# A nanobody against an Spx/MgsR family regulator

The target is an Spx/MgsR family RNA polymerase-binding regulatory protein from Aestuariivirga sp.

Target sequence: MTIKLYGLSKCSTCQKATGWLDEHEIKHSFSDVKDNPVTKEQVATWSKSLGGWEKMINKAGYTWRGLPPEKTANLTEAKAVALAVANPSLIRRPLIEHKDGSVTVGFSKKIQDLLA

Starting nanobody, numbered sequentially along the chain: QVQLVESGGGSVQAGGSLRLSCAASGKFSRLKVHGWFRQAPGKEREGVAALNLYDDSTYYADSVKGRFTVSLDNAKNTVYLQMNSLKPEDTALYYCAALFYYDGSMLDSSKWKYWGQGTQVTVSA

Backbone model:
Amino acid sequence: MTIKLYGLSKCSTCQKATGWLDEHEIKHSFSDVKDNPVTKEQVATWSKSLGGWEKMINKAGYTWRGLPPEKTANLTEAKAVALAVANPSLIRRPLIEHKDGSVTVGFSKKIQDLLA
Amino acid sequence: QVQLVESGGGSVQAGGSLRLSCAASGKFSRLKVHGWFRQAPGKEREGVAALNLYDDSTYYADSVKGRFTVSLDNAKNTVYLQMNSLKPEDTALYYCAALFYYDGSMLDSSKWKYWGQGTQVTVSA
């Protein structure tokens, strides 16, 4: 099973992650979520693995701030998953599916140590 | 084993052209950030051109804009620097450089990790 990354090709953290994996000769794949739409099933699985939608969705970015308040109020898991499918840039980047089936977001030193 | 290899240097009269090549092999064939630097005797190494394959952006020093073009041949894992309208002040040892990802200023040579050995370009008046 290979490491799978999801994000945006123009995102600097995604570039750092893929470049770091290449430099360390760690086999992986990268999927740009604007070019390859995510499915409801994928996003629901990611959210569950992360411990809930709030761990998966980036509230600090332009996309969240640009949403109408009624779309972000009182989110359930189901509503948050649907919102992320419709607006994949909301998903924290890179989202990484590890060989053991676990999921992380971002590319912190802790994640780098896990992969080394 | 040598991982980045420059070629294409030589002597040319002012107004002439040269094309430099930088071939990469092994894990270095997956490098996504490429640069060309040059150093004349008694001067600091300076950035000339750069290519970021993640977003296809290019960068050129002001002294070479409109005369030099950086490009990539994916099939050969080779980066080129096309140098047109050459001037005596372009005389220098030219280095290719590369990174797996970039985290800094494109012109700051201290931020570049992988380097070739250099190829001499001499432009006579």

All structures and outcomes here are predictions from a structural model, unverified by measurement.

## CDR3 and the target helix

In trial 1, F100P+Y101D, applied to this binder, yields a far looser predicted binder. In CDR3 of the starting design, F100 rests on target G19, D22 and E23, and Y101 on target K16, G19 and W20. The variant cannot be placed with confidence. Glycine has no side chain, so G19 leaves an open patch of helix that flat rings can cover; proline and aspartate probably cover it poorly.

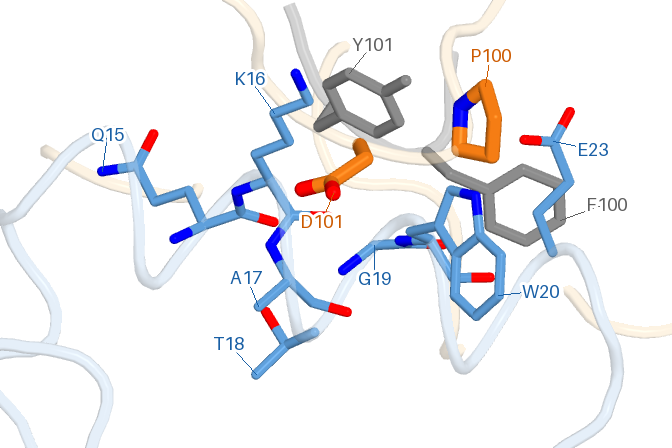
F100P+Y101D near target K16, G19, W20 and E23, with old side chains in gray, new ones in orange and target residues in blue. These views use one predicted model apiece and draw its polar contacts as dashes; some don't hold up in repeat predictions, and the text doesn't count them.

Were the binder to take on F100Q+Y101R, as in trial 2, the expected result would be a large loss of binding. Again no reliable pose emerges. Glutamine and arginine are long enough to reach the helix, but they are flexible and polar, which suggests that reach alone cannot replace the rings.

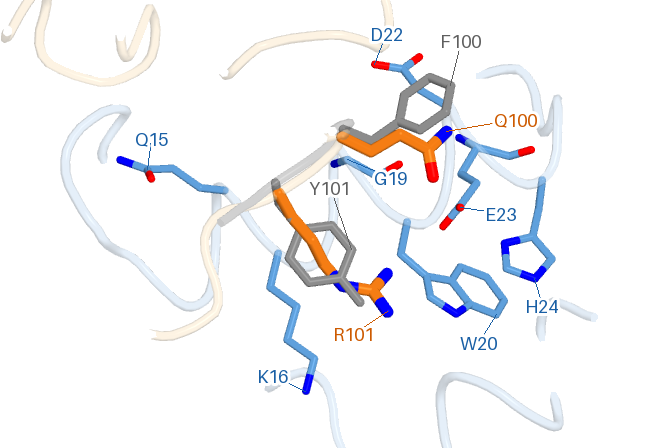
F100Q+Y101R beside target K16, G19, D22 and E23.

Against the baseline, still the starting design, trial 3's Y54E+Y101F likely loses heavily on binding. Binder Y54, in CDR2, lies against target Q15 and hydrogen bonds to its backbone; the variant has no dependable pose. Y101F removes only a hydroxyl, whereas Y54E trades a ring for a charge. The latter is the likelier culprit, though neither is tested alone.

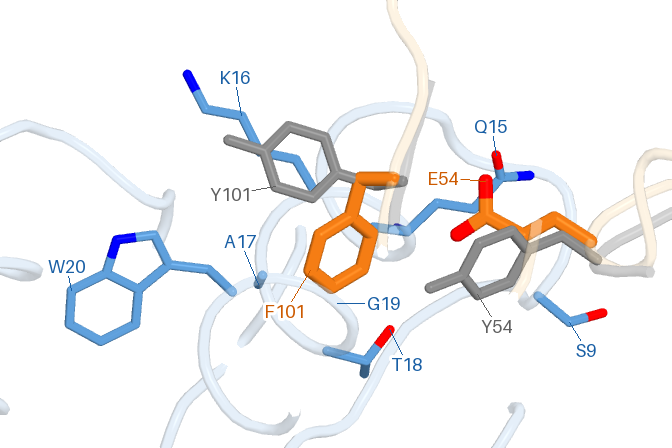
Y54E+Y101F near target Q15, K16 and G19.

## The target's acidic patch

The K27E+K113H variant of trial 4 is predicted to bind far worse. Binder K27, in CDR1, hydrogen bonds to the backbone of target E23 and touches E25, while K113, in CDR3, forms a salt bridge with E23. The variant's position is uncertain. Glutamate brings like charges together and histidine is short and mostly neutral, so the pair plausibly spoils the charge match.

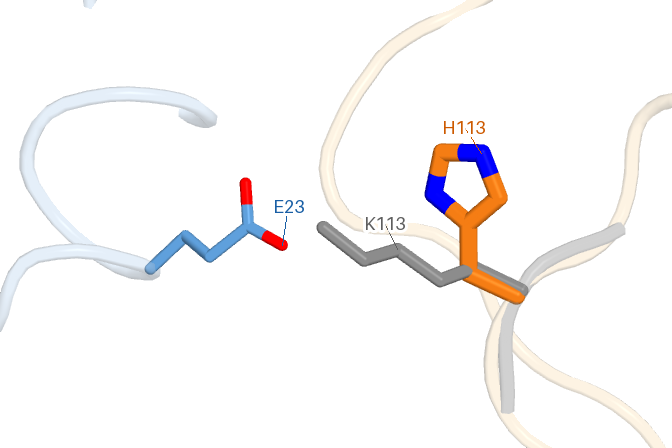
K113H beside target E23.

In trial 5, R30K+S105D yields a tighter binder in the model. Binder K30, in CDR1, keeps the packing and salt bridge that arginine made with target D22. Position 105, in CDR3, has no lasting target contact before or after, while binder Y114 gains packing on target E23. These small differences do not show which mutation helps. Both enter the baseline.

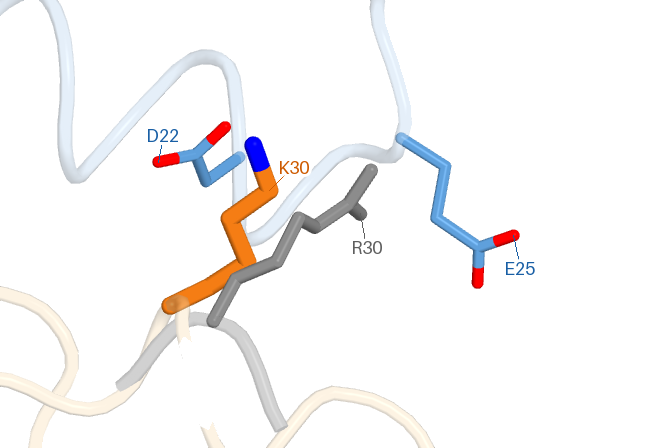
R30K with target D22 and E25.

## CDR2, CDR3 and their neighbors

Were the binder to take on D56G+L99A, trial 6, the result would be a predicted improvement in binding. Neither position, in CDR2 and CDR3 respectively, steadily touches the target in either form, yet the interface shifts. Binder N52 gains a hydrogen bond to target Q15, Y54 gains one to the G19 backbone, and D55 settles against K10, while binder Y114 loses its hold on E23. Smaller side chains may let the loops seat differently. Both mutations are carried forward.

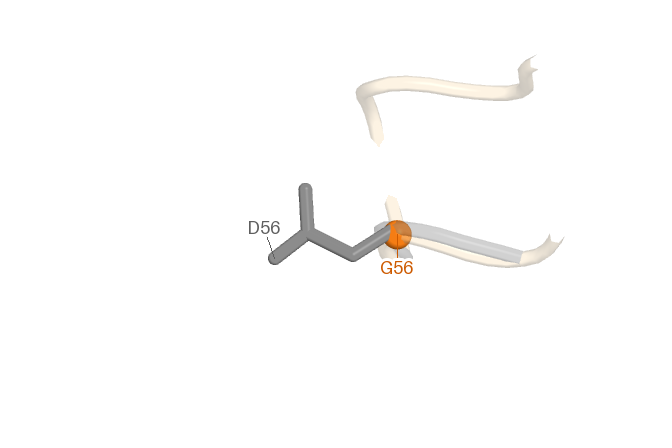
D56G, with no target residue close enough to be drawn.

Against this new baseline, K30R+D55T in trial 7 likely loses on binding by a wide margin. Binder R30 adds a salt bridge to target D22, where K30 now only packs. However, T55 merely grazes target Q15, whereas D55 lay against K10. The bond from binder N52 to Q15 also disappears, as does the packing of Y101 on target W20. Losing an acid beside K10 may contribute, and the added salt bridge does not rescue the pair.

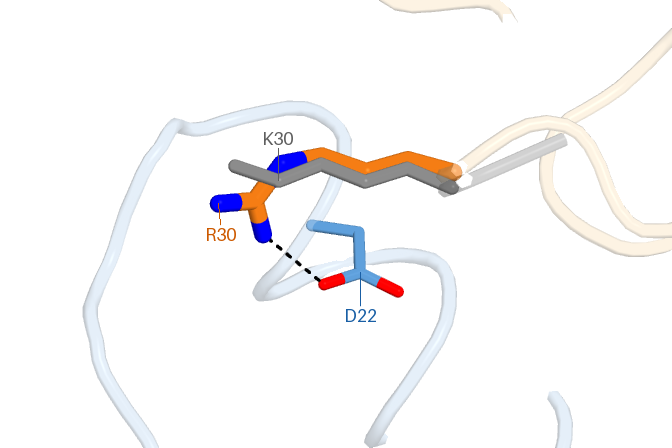
K30R beside target D22.

The F100Q+Y101T variant, trial 8, is computed to bind far worse. The binder rings that spanned the target helix from K16 to E23 give way to polar side chains, and no trustworthy pose remains. Threonine at 101 does not rescue glutamine at 100, just as arginine did not, consistent with a need for broad packing surfaces.

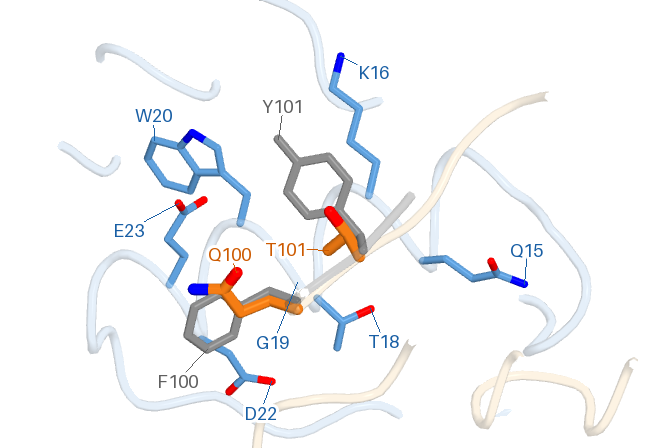
F100Q+Y101T near target K16, G19, W20 and E23.

Applied to the baseline in trial 9, Y102V+M106G yields a tighter predicted binder. These CDR3 positions make no sustained target contact before or after. Elsewhere, binder D55 gains a hydrogen bond to target Q15, and Y101 leaves G19 and W20 to pack on Q15, keeping K16. Trimming the loop's side chains may let Y101 shift along the helix. Both mutations join the baseline.

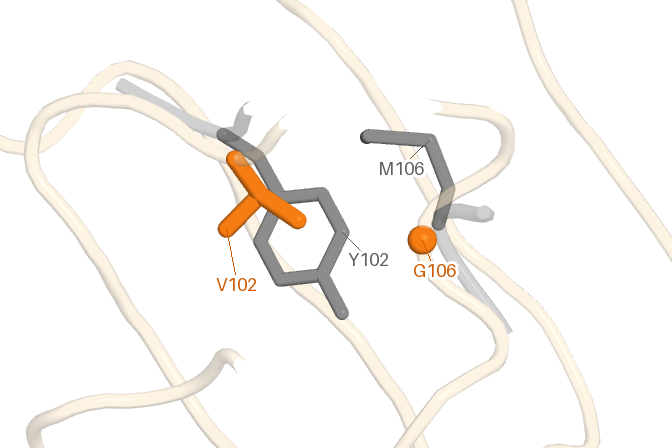
Y102V+M106G, with no target residue near enough to be shown.

## Around target Q15, G19 and D22

Were the binder to take on Y54W+F100I in trial 10, the modelled result would be a severe loss of binding. Binder Y54 now lies on target Q15 and T18 and hydrogen bonds to the G19 backbone, while F100 still covers G19, D22 and E23. The variant finds no convincing pose. Tryptophan is larger and lacks the hydroxyl, and isoleucine is branched rather than flat, so shape may matter beyond hydrophobicity.

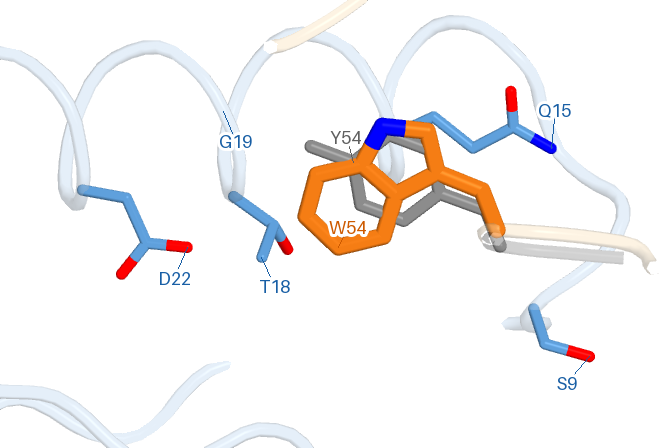
Y54W near target Q15, T18 and G19.

Against the baseline, trial 11's K30R+G106M likely loses on binding. Binder R30 keeps lysine's packing on target D22, and adds a hydrogen bond to its backbone and a salt bridge with E25. M106, like the glycine, stays off the target. The contacts do not explain the loss. Both mutations undo parts of earlier gains, but their separate costs are unknown.

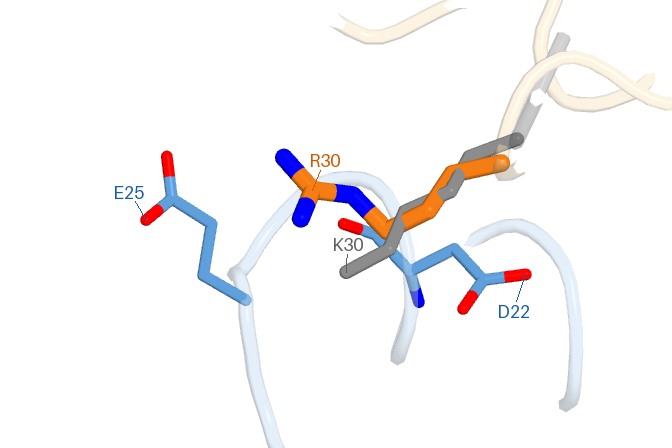
K30R with target D22 and E25.

The Y54I+F100M variant in trial 12 is expected to bind much worse. The binder's rings on target Q15 and T18 and on G19, D22 and E23 become aliphatic, and the pose becomes unreliable. Isoleucine also has no side-chain group for hydrogen bonding to the G19 backbone. Hydrophobic character alone again appears insufficient.

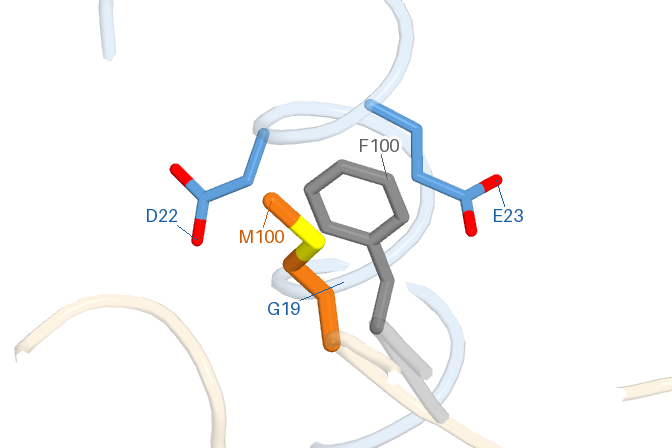
F100M beside target G19, D22 and E23.

In trial 13, N52T+Y54K yields a far looser binder in the prediction. Both CDR2 residues normally engage target Q15, N52 by a hydrogen bond and Y54 by packing; the variant cannot be docked with confidence. Threonine may be too short for that bond, and lysine replaces a ring with a positive charge near target K10 and K16.

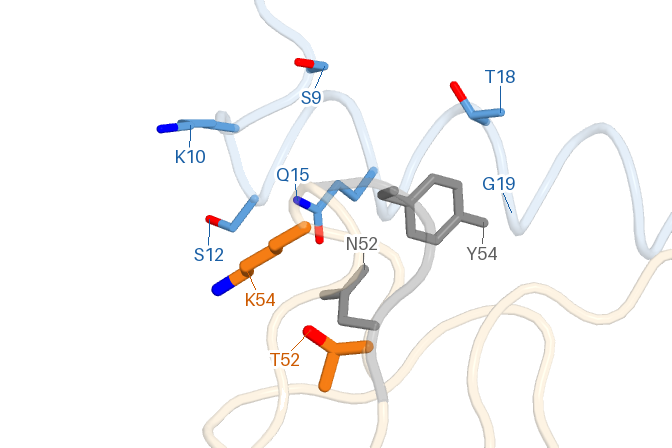
N52T+Y54K near target K10, Q15, T18 and G19.

## The target's basic and acidic flanks

Were the binder to take on K30N+Y101D, trial 14, a large loss of binding would be expected. Binder K30 rests on target D22 and Y101 on Q15 and K16, but the variant has no secure pose. Asparagine removes a charge complementary to D22. Aspartate could in principle pair with K16, yet it offers little of tyrosine's packing surface.

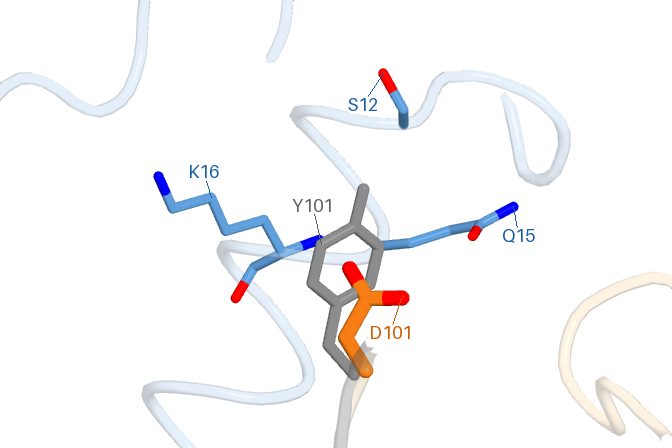
Y101D near target S12, Q15 and K16.

Against the baseline, K30T+F100V in trial 15 likely loses badly on binding. Both original binder residues touch target D22, with F100 also covering G19 and E23. Their short, branched replacements probably cannot span the same distance, and the model gives no firm placement.

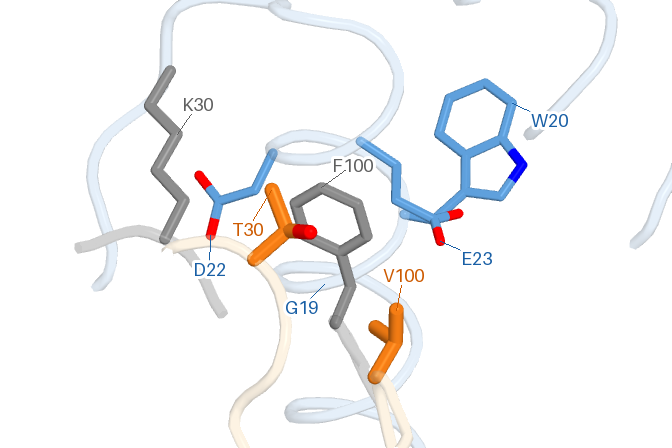
K30T+F100V near target G19, D22 and E23.

The D55E+Y101E variant of trial 16 is modelled to bind far worse. Binder D55 touches target K10 and hydrogen bonds to Q15, while Y101 covers Q15 and K16. With glutamates in both places, the pose is left in doubt. Negative charge near the target's lysines seems not to be enough: the longer acid may misplace the bond at 55, and the ring at 101 is gone.

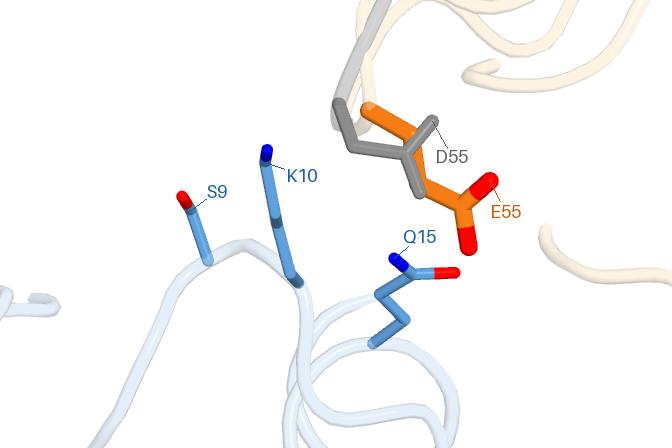
D55E beside target S9, K10 and Q15.

In trial 17, F100G+Y101W yields a far looser predicted binder. Binder G100 makes a backbone hydrogen bond to target E23 but gives up the ring's packing, while W101 keeps Q15 and K16 and reaches S12. Binder K27 bonds to the E23 backbone, and L31 meets D22 and E23. Meanwhile CDR2 loosens: N52 loses its bond to Q15, Y54 leaves T18 and D55 leaves K10. The new contacts apparently cannot offset those lost.

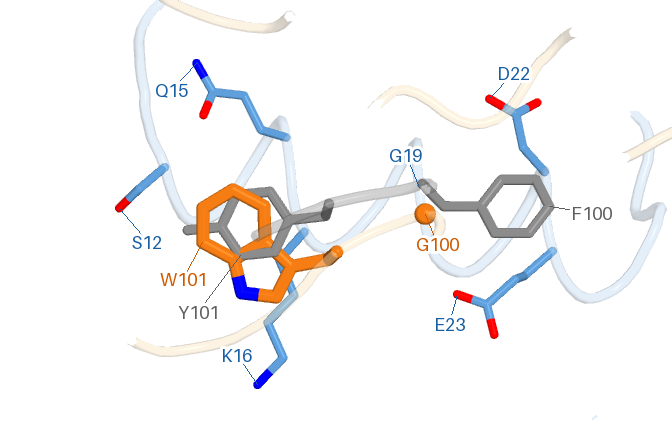
F100G+Y101W with target S12, Q15, K16, G19 and E23.

## The whole interface

The best design is the baseline from trial 9, carrying R30K+D56G+L99A+Y102V+S105D+M106G. It is predicted to bind far better than the start, with a confidently modelled interface.

Final sequence: QVQLVESGGGSVQAGGSLRLSCAASGKFSKLKVHGWFRQAPGKEREGVAALNLYDGSTYYADSVKGRFTVSLDNAKNTVYLQMNSLKPEDTALYYCAAAFYVDGDGLDSSKWKYWGQGTQVTVSA

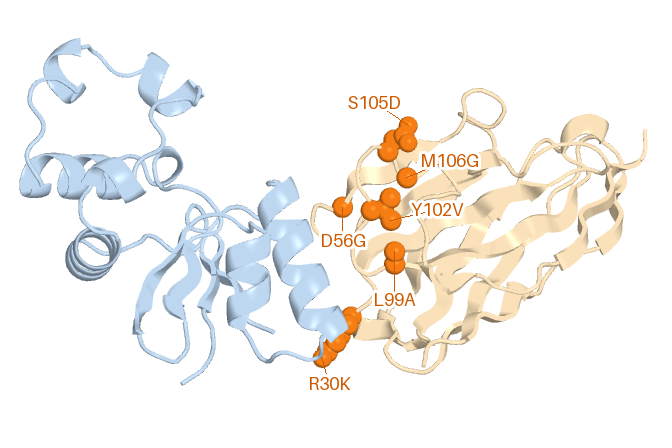
The final complex, with the target in pale blue, the binder in pale orange and side chains that differ from the start as orange spheres.

The predictions favor a binder that covers the target helix with aromatic rings: Y54 on Q15 and T18, hydrogen bonded to the G19 backbone; F100 on G19, D22 and E23; and Y101 on Q15 and K16. Short polar side chains complete this face, with binder N52 and D55 hydrogen bonding to target Q15 and D55 resting against K10. At the acidic end, the model favors lysines: binder K27 pairs with target E25, K113 pairs with E23, and K30 packs on D22.

Mutations were always paired, so these preferences are inferences. The predictions argue against replacing the rings, even with other aromatics, against removing the lysines' charge, and against restoring arginine at 30 merely for extra contacts. They favor keeping the contact chemistry and tuning the loops around it, particularly with smaller side chains at binder positions 56, 99, 102 and 106.